Fitting a nanobody to a thioredoxin domain

A surface that mixes hydrocarbon with charge poses a double problem: a binder must cover the nonpolar side chains without stranding the charged ones away from water. Such a site occurs on a thioredoxin domain-containing protein from Deferribacter, where hydrophobic strand residues lie beside loops bearing lysine and glutamate. All structures here are computed, and every shift in binding is a prediction, not a measurement.

The target sequence is: MKKYLILLLIIFIADISYSSNRLSVKEYEGIIKGEKSDVIVVFWASYCPYCKKEIKELHENNLFLSKKNINVILVAIDKIESSAKRAYKKLNVNYPFYLASEELVNHINARFVPITAVYNKKGELVDIAPGYKTFDEILEMLKE

The starting nanobody is: EVQLVESGGGLVQAGGSLRLSCVASGITIEGKAMAWYRQPPGNERDWVATIARYMNLYADSVKGRFTVSRDNAKNTLYLQMNSLEPEDTATYYCWDSRYSIWGQGTLVTVSS

The two are predicted to dock like this:
């Protein structure tokens, strides 16, 4: 219980702090490492229907993800922040939500979304793929 | 036993090219992410490039000059380094995501 309260507080503080800035590469890597879990990151945009389909499919499988201690993080590449925030609200999911800097977009080569990246508990990139992925395909990316 | 063995390092003039190899044993290289890292003298290990099933990623400092590839038949990961600069001087390491293991490294020295 206290772990989840501390985690929620950290996320809330990060959201407030980040409202004036987009995630740099270093900040992104810090967030991934801070999860101390397997992490699925979806790079997406408000104008991307396949991104939204992938995110909703992850959400439909939240019980499985929770049981396996797999966290999901959403990173929007939208140039217009308000567009990303509105689209995120409409998705009605509870995943942490961030905006990417141009530095981060270039680092991941996220010009064509969705991009799904999976990280291990040490924060190391295990797999990355462009294009819509089904839930089963994302699980395959996580599998050894 | 899973091993990664890098080779192909050496001394090269600025503007030159080298191709590094990483031969894997005890594991097939096909599939999940593999990467190249480098450690410049007196510095921490920096990410250089990642190859995954459907896409490759590069550090900004090497984009357009370096190419990562793999030959599944030879079980070998490659790093083609073109237009080398003195700041590319480092020990280069191969990394495998499945076992989270490193090779011993191969030294690249770029002289001006």
């Amino acid at each position: 219980m206290k772990k989840y309260l501390i985690l929620l507080l950290i996320i809330f503080i990060a959201d407030i702090s980040y409202s004036s800035n987009r995630l740099s590469v270093k900040e992104y890597e810090g967030i991934i490492k801070g999860e101390k879990s397997d992490v699925i990151v979806v790079f997406w945009a408000s104008y991307c229907p396949y991104c939204k389909k992938e995110i909703k499919e992850l959400h439909e499988n939240n019980l499985f993800l929770s049981k396996k201690n797999i966290n999901v993080i959403l990173v929007a590449i939208d140039k217009i922040e308000s567009s990303a925030k509105r689209a995120y609200k409409k998705l009605n999911v509870n995943y942490p939500f961030y905006l990417a800097s141009e530095e981060l977009v270039n680092h991941i080569n996220a010009r064509f979304v969705p991009i799904t990246a999976v990280y291990n508990k040490k924060g190391e990139l295990v797999d990355i793929a462009p294009g819509y992925k089904t839930f089963d395909e994302i699980l395959e990316m996580l599998k050894e | 036993e899973v091993q990664l063995v890098e080779s192909g390092g050496g001394l090269v003039q600025a503007g030159g090219s080298l191709r590094l190899s990483c031969v894997a044993s005890g594991i097939t290289i096909e599939g999940k992410a593999m990467a190249w890292y480098r450690q410049p003298p007196g510095n921490e290990r920096d990410w250089v490039a990642t190859i995954a099933r459907y896409m490759n990623l590069y550090a900004d400092s090497v984009k357009g000059r370096f190419t990562v590839s793999r030959d599944n038949a030879k079980n070998t990961l490659y790093l083609q380094m073109n237009s080398l600069e003195p700041e590319d001087t480092a020990t280069y390491y191969c990394w495998d995501s499945r076992y989270s293991i490193w090779g011993q490294g191969t030294l690249v020295t770029v002289s001006s």

Numbering runs sequentially along each chain, not by an antibody scheme. The binder's CDR1 meets target Val126 and Asp127, CDR2 lies over Ile128 to Pro130, and CDR3 reaches Glu124 and Glu144. Each trial alters the incumbent, the best design so far.

Trial 1, Tyr54Glu/Leu57Asn in CDR2, is predicted to weaken binding greatly. Tyr54 rests against target Ala129 and Pro130, and Leu57 against Ile108 and Ile128; the variant has no reliable placement. Putting polar groups against hydrocarbon probably costs hydration for little return, though either change could be responsible.

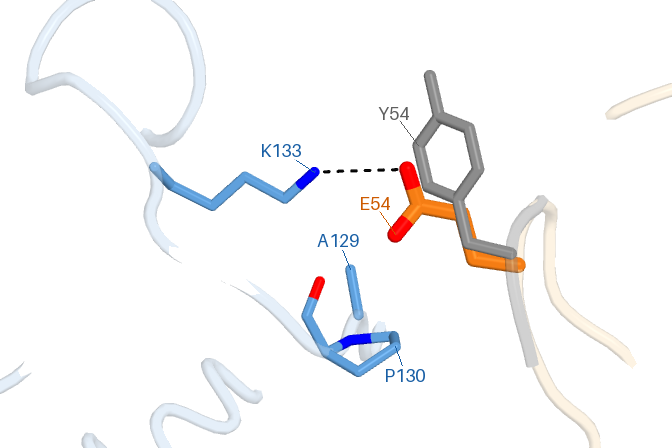
Tyr54Glu near target Ala129, Pro130 and Lys133, with the old side chain gray, the new one orange and target residues blue. Each close-up shows one of several predicted models, with close polar atoms joined by dashes; some don't hold up in repeat predictions, and the text doesn't count them.

In trial 2, Ser100Lys in CDR3 brings a large predicted weakening. The serine hydrogen-bonds to target Glu124. Lysine might seem a natural partner for that acid, yet the model cannot place the variant confidently, and the contacts do not reveal why.

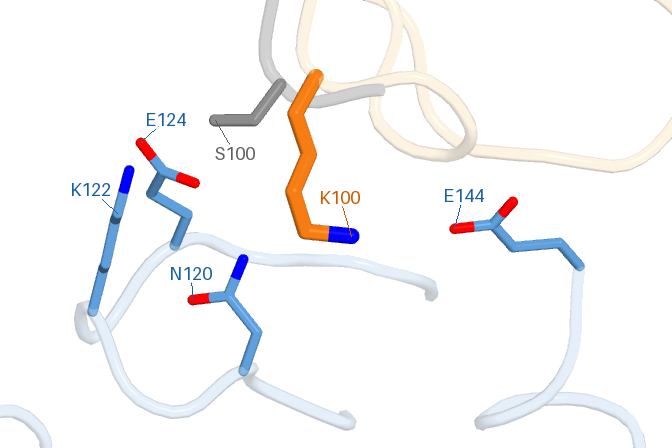
Ser100Lys with target Asn120, Lys122, Glu124 and Glu144.

Trial 3 combines Ser97Gly/Arg98Pro, and predicted binding weakens sharply. Ser97 only grazes target Leu125 and Val126, while Arg98 lies against Glu144. No dependable complex emerges after the changes. Glycine loosens a backbone and proline constrains it, so together they may reshape CDR3.

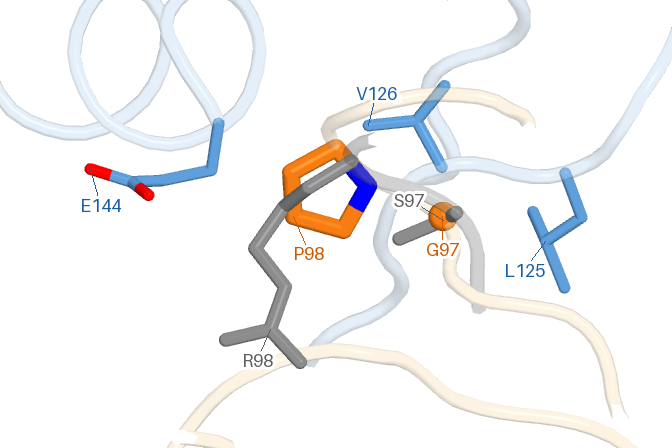
Ser97Gly/Arg98Pro with target Leu125, Val126 and Glu144.

Met55Val, in trial 4, is expected to weaken binding severely. This CDR2 methionine spans target Ile115, Ile128, Ala129 and Pro130, whereas the valine variant finds no convincing fit. Both side chains are nonpolar, but valine is short and branches near the backbone, so it probably lacks the reach.

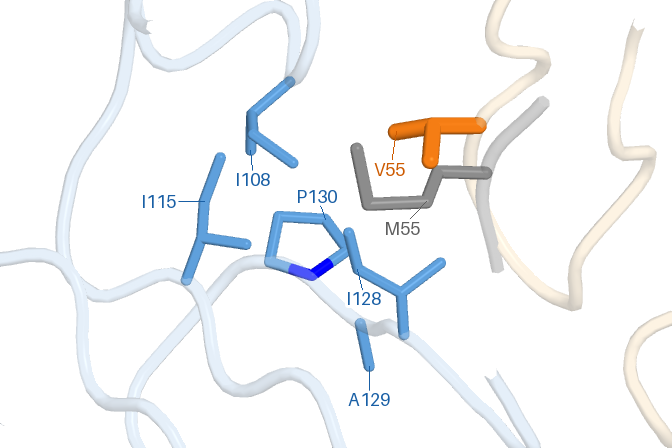
Met55Val with target Ile108, Ile115, Ile128, Ala129 and Pro130.

With Ser100Tyr in trial 5, binding is predicted to be much weaker. Tyrosine retains a hydroxyl but carries it far from where serine's meets target Glu124, and the binding geometry becomes uncertain. The ring may be hard to accommodate in this version of the loop.

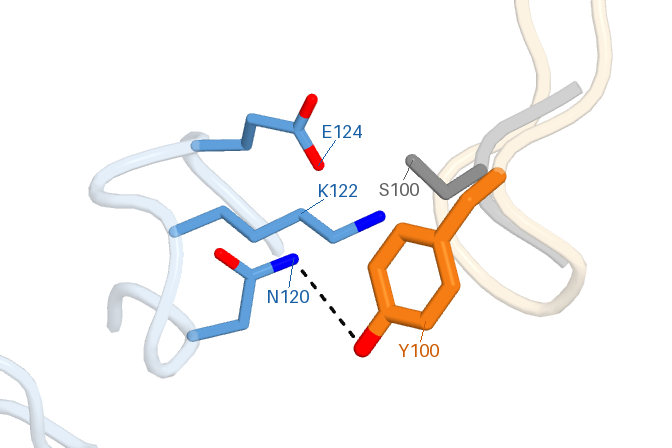
Ser100Tyr with target Asn120, Lys122 and Glu124.

Trial 6 tests Leu57Tyr, which is predicted to weaken binding markedly. Leucine's contacts with target Ile108 and Ile128 give way to no trustworthy arrangement. A longer, flat ring with a polar tip may fit poorly between these branched side chains.

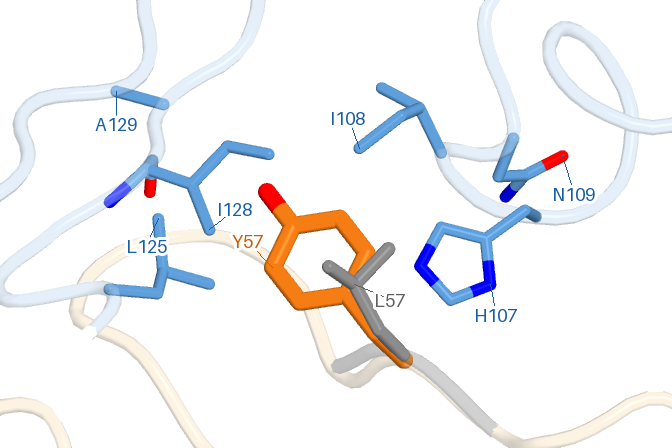
Leu57Tyr, laid onto the earlier design's pose, with target His107, Ile108, Leu125 and Ile128.

For Leu57Asp, trial 7, the prediction is also far weaker binding. The variant cannot be positioned with confidence, and a carboxylate would find no partner in the two target isoleucines that leucine touches. Taken with the tyrosine result, this suggests a need for both nonpolar character and a particular shape.

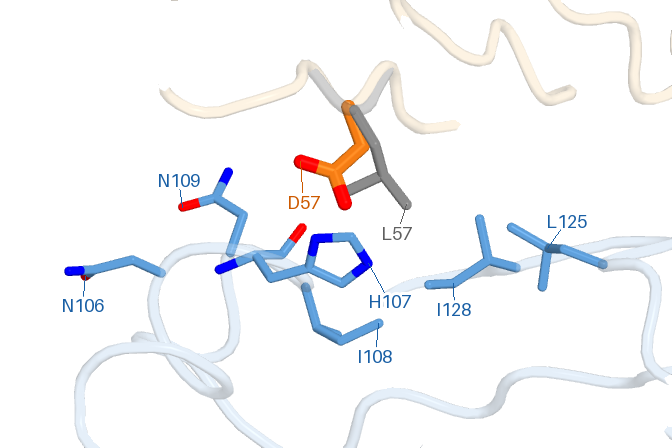
Leu57Asp, laid onto the earlier design's pose, with target Asn106, His107, Ile108 and Ile128.

Trial 8 introduces Thr50Ile in CDR2 and greatly weakens predicted binding. Threonine just brushes target Leu125, and isoleucine might be expected to enlarge that contact, but no credible complex results. So light a contact does not explain the loss; the change may disturb the binder's own structure.

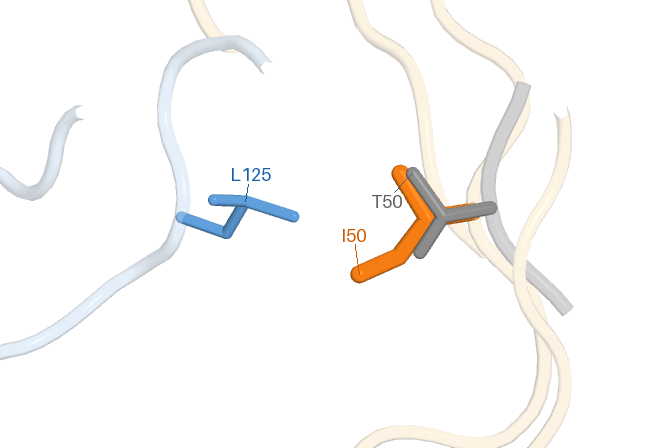
Thr50Ile beside target Leu125.

Asn56Thr, in trial 9, leaves predicted binding essentially unchanged. Neither side chain at this CDR2 position touches the target consistently, although binder Asp60 now approaches the similarly charged target Glu103. The starting design remains the incumbent.

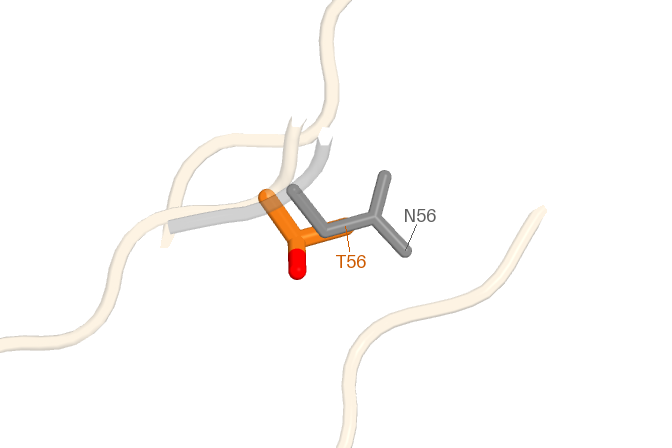
Asn56Thr, with no target residue close enough to be drawn.

Trial 10 pairs Asn56Thr/Arg98Trp and is predicted to strengthen binding, so both changes enter the incumbent. Thr56 still has no lasting contact, while position 98 trades arginine's contact with target Glu144 for tryptophan's with Lys143. Binder Thr50 and Trp95 settle against target Leu125, and Asp60 again nears Glu103. CDR1 gives up Lys32's hydrogen bond to the Lys143 backbone, along with Ala33's backbone hydrogen bond and packing with Val126. Since Asn56Thr alone is neutral, the gain probably involves the tryptophan, perhaps through this wider resettling.

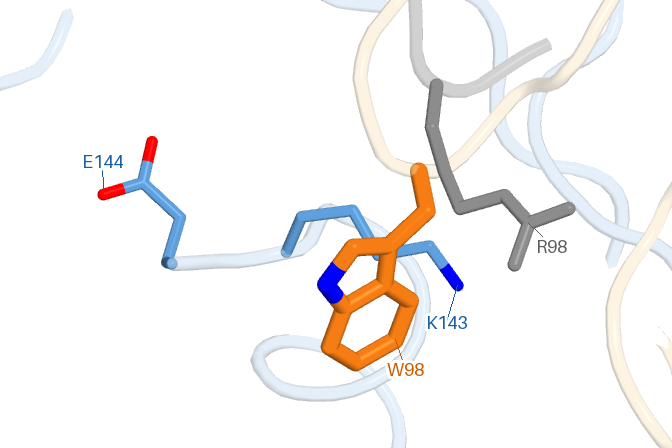
Arg98Trp with target Lys143 and Glu144.

In trial 11, Ala33Leu in CDR1 strengthens predicted binding and is carried forward. Alanine now scarcely reaches target Val126 and Asp127, whereas leucine lies against both and against Leu125, plausibly filling a gap along the strand. Binder Ser100 forms its hydrogen bond with target Glu124. Thr50 and Trp95 leave Leu125, and Asp60 moves away from Glu103.

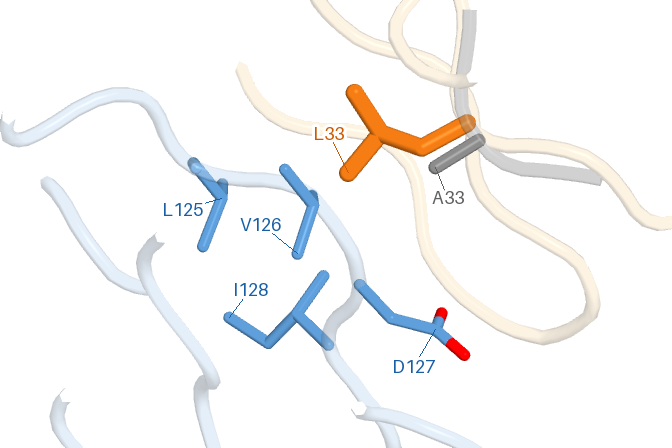
Ala33Leu with target Leu125, Val126, Asp127 and Ile128.

Leu33Ile, trial 12, is predicted to weaken binding drastically. Leucine's fit along target Leu125 to Asp127 is replaced by no reliable placement at all. The two residues are isomers, so shape is the likely cause: isoleucine branches one carbon nearer the backbone, where room may be scarce. Leucine stays.

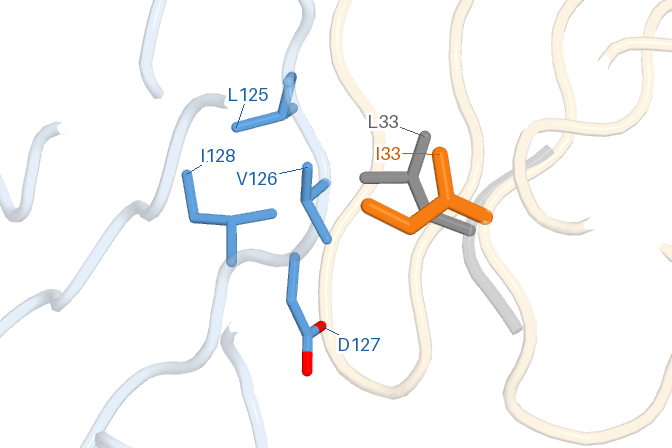
Leu33Ile with target Leu125, Val126, Asp127 and Ile128.

Trial 13 makes the reversal Trp98Arg, with little effect on predicted binding. Contact moves from target Lys143 back to Glu144, and binder Ser97 loses its hold on Val126. The incumbent keeps tryptophan, but its earlier benefit appears to depend on context: with Leu33 present, either long side chain serves.

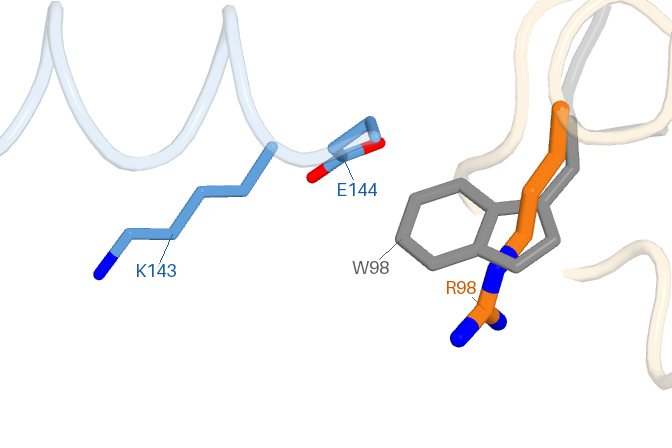
Trp98Arg with target Lys143 and Glu144.

Ser97Val, in trial 14, is predicted to strengthen binding and joins the incumbent. Serine touches target Val126, while valine touches both Val126 and Glu124, offering a nonpolar surface that probably suits the strand better. Binder Trp98 adds contacts with target Val126 and Leu142, and Lys32 forms a salt bridge with Glu144, although Ser100 loses its hydrogen bond to Glu124. These rearrangements may account for part of the gain.

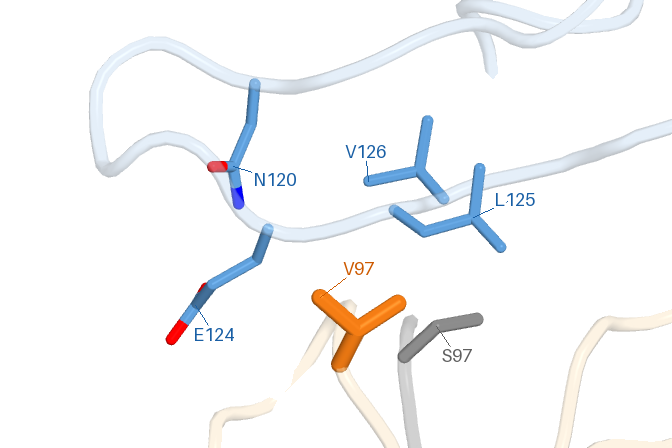
Ser97Val with target Asn120, Glu124, Leu125 and Val126.

Trial 15, Tyr99Ser/Ser100Arg, yields stronger predicted binding, and both changes are kept. Tyr99 lies against target Glu144 and hydrogen-bonds to it; Ser99 makes no consistent contact. Ser100 only skims target Lys122, whereas Arg100 rests against it, despite their shared positive charge, and forms a salt bridge with Glu124. The bridge could outweigh the repulsion, but neither change is tested alone. Lysine's earlier result at position 100 comes from a different loop sequence, so it does not establish that arginine is inherently better.

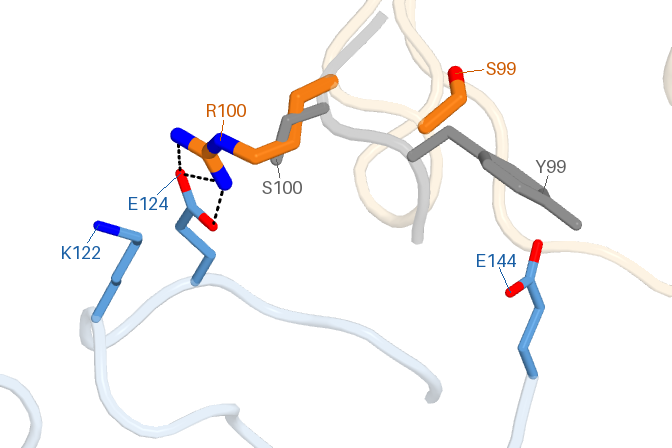
Tyr99Ser/Ser100Arg with target Lys122, Glu124 and Glu144.

The best design overall carries Ala33Leu/Asn56Thr/Ser97Val/Arg98Trp/Tyr99Ser/Ser100Arg. It is predicted to bind far more strongly than the starting nanobody, with a confidently modelled interface.

Its sequence is: EVQLVESGGGLVQAGGSLRLSCVASGITIEGKLMAWYRQPPGNERDWVATIARYMTLYADSVKGRFTVSRDNAKNTLYLQMNSLEPEDTATYYCWDVWSRIWGQGTLVTVSS

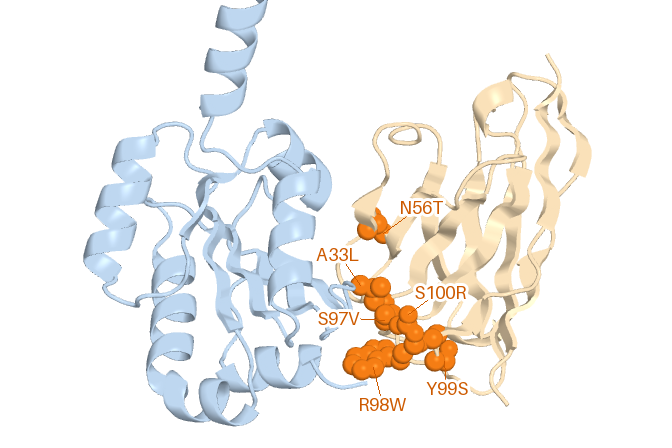
The whole final complex, with the target pale blue, the binder pale orange and side chains that differ from the start as orange spheres.

For this target, the predictions favor closely fitted nonpolar side chains along the strand from Leu125 to Pro130. Binder Leu33 covers Leu125 to Asp127, the long, flexible Met55 spans Ile115 and Ile128 to Pro130, and Leu57 meets Ile108 and Ile128. Tyr54 lays a ring against Pro130, and compact Val97 adjoins Val126. Position 98 takes a long side chain, with tryptophan reaching Val126 and Leu142 to Glu144. In the framework, Trp47 touches target His107 and Lys63 hydrogen-bonds to the Asn106 backbone, though neither is varied.

Around this core, the modelled interface pairs positive side chains with the target's acids: Lys32 with Glu144, and Arg100, accompanied by Ser99, with Glu124. The predictions argue against branching near the backbone at binder position 33, shortening at 55, charge or an aromatic ring at 57, and isoleucine at 50. In the starting design they also disfavor the polar pair at 54 and 57, glycine with proline at 97 and 98, and lysine or tyrosine at 100. Hydrophobicity or opposite charge alone appears insufficient; each side chain also needs the reach and shape that its position allows.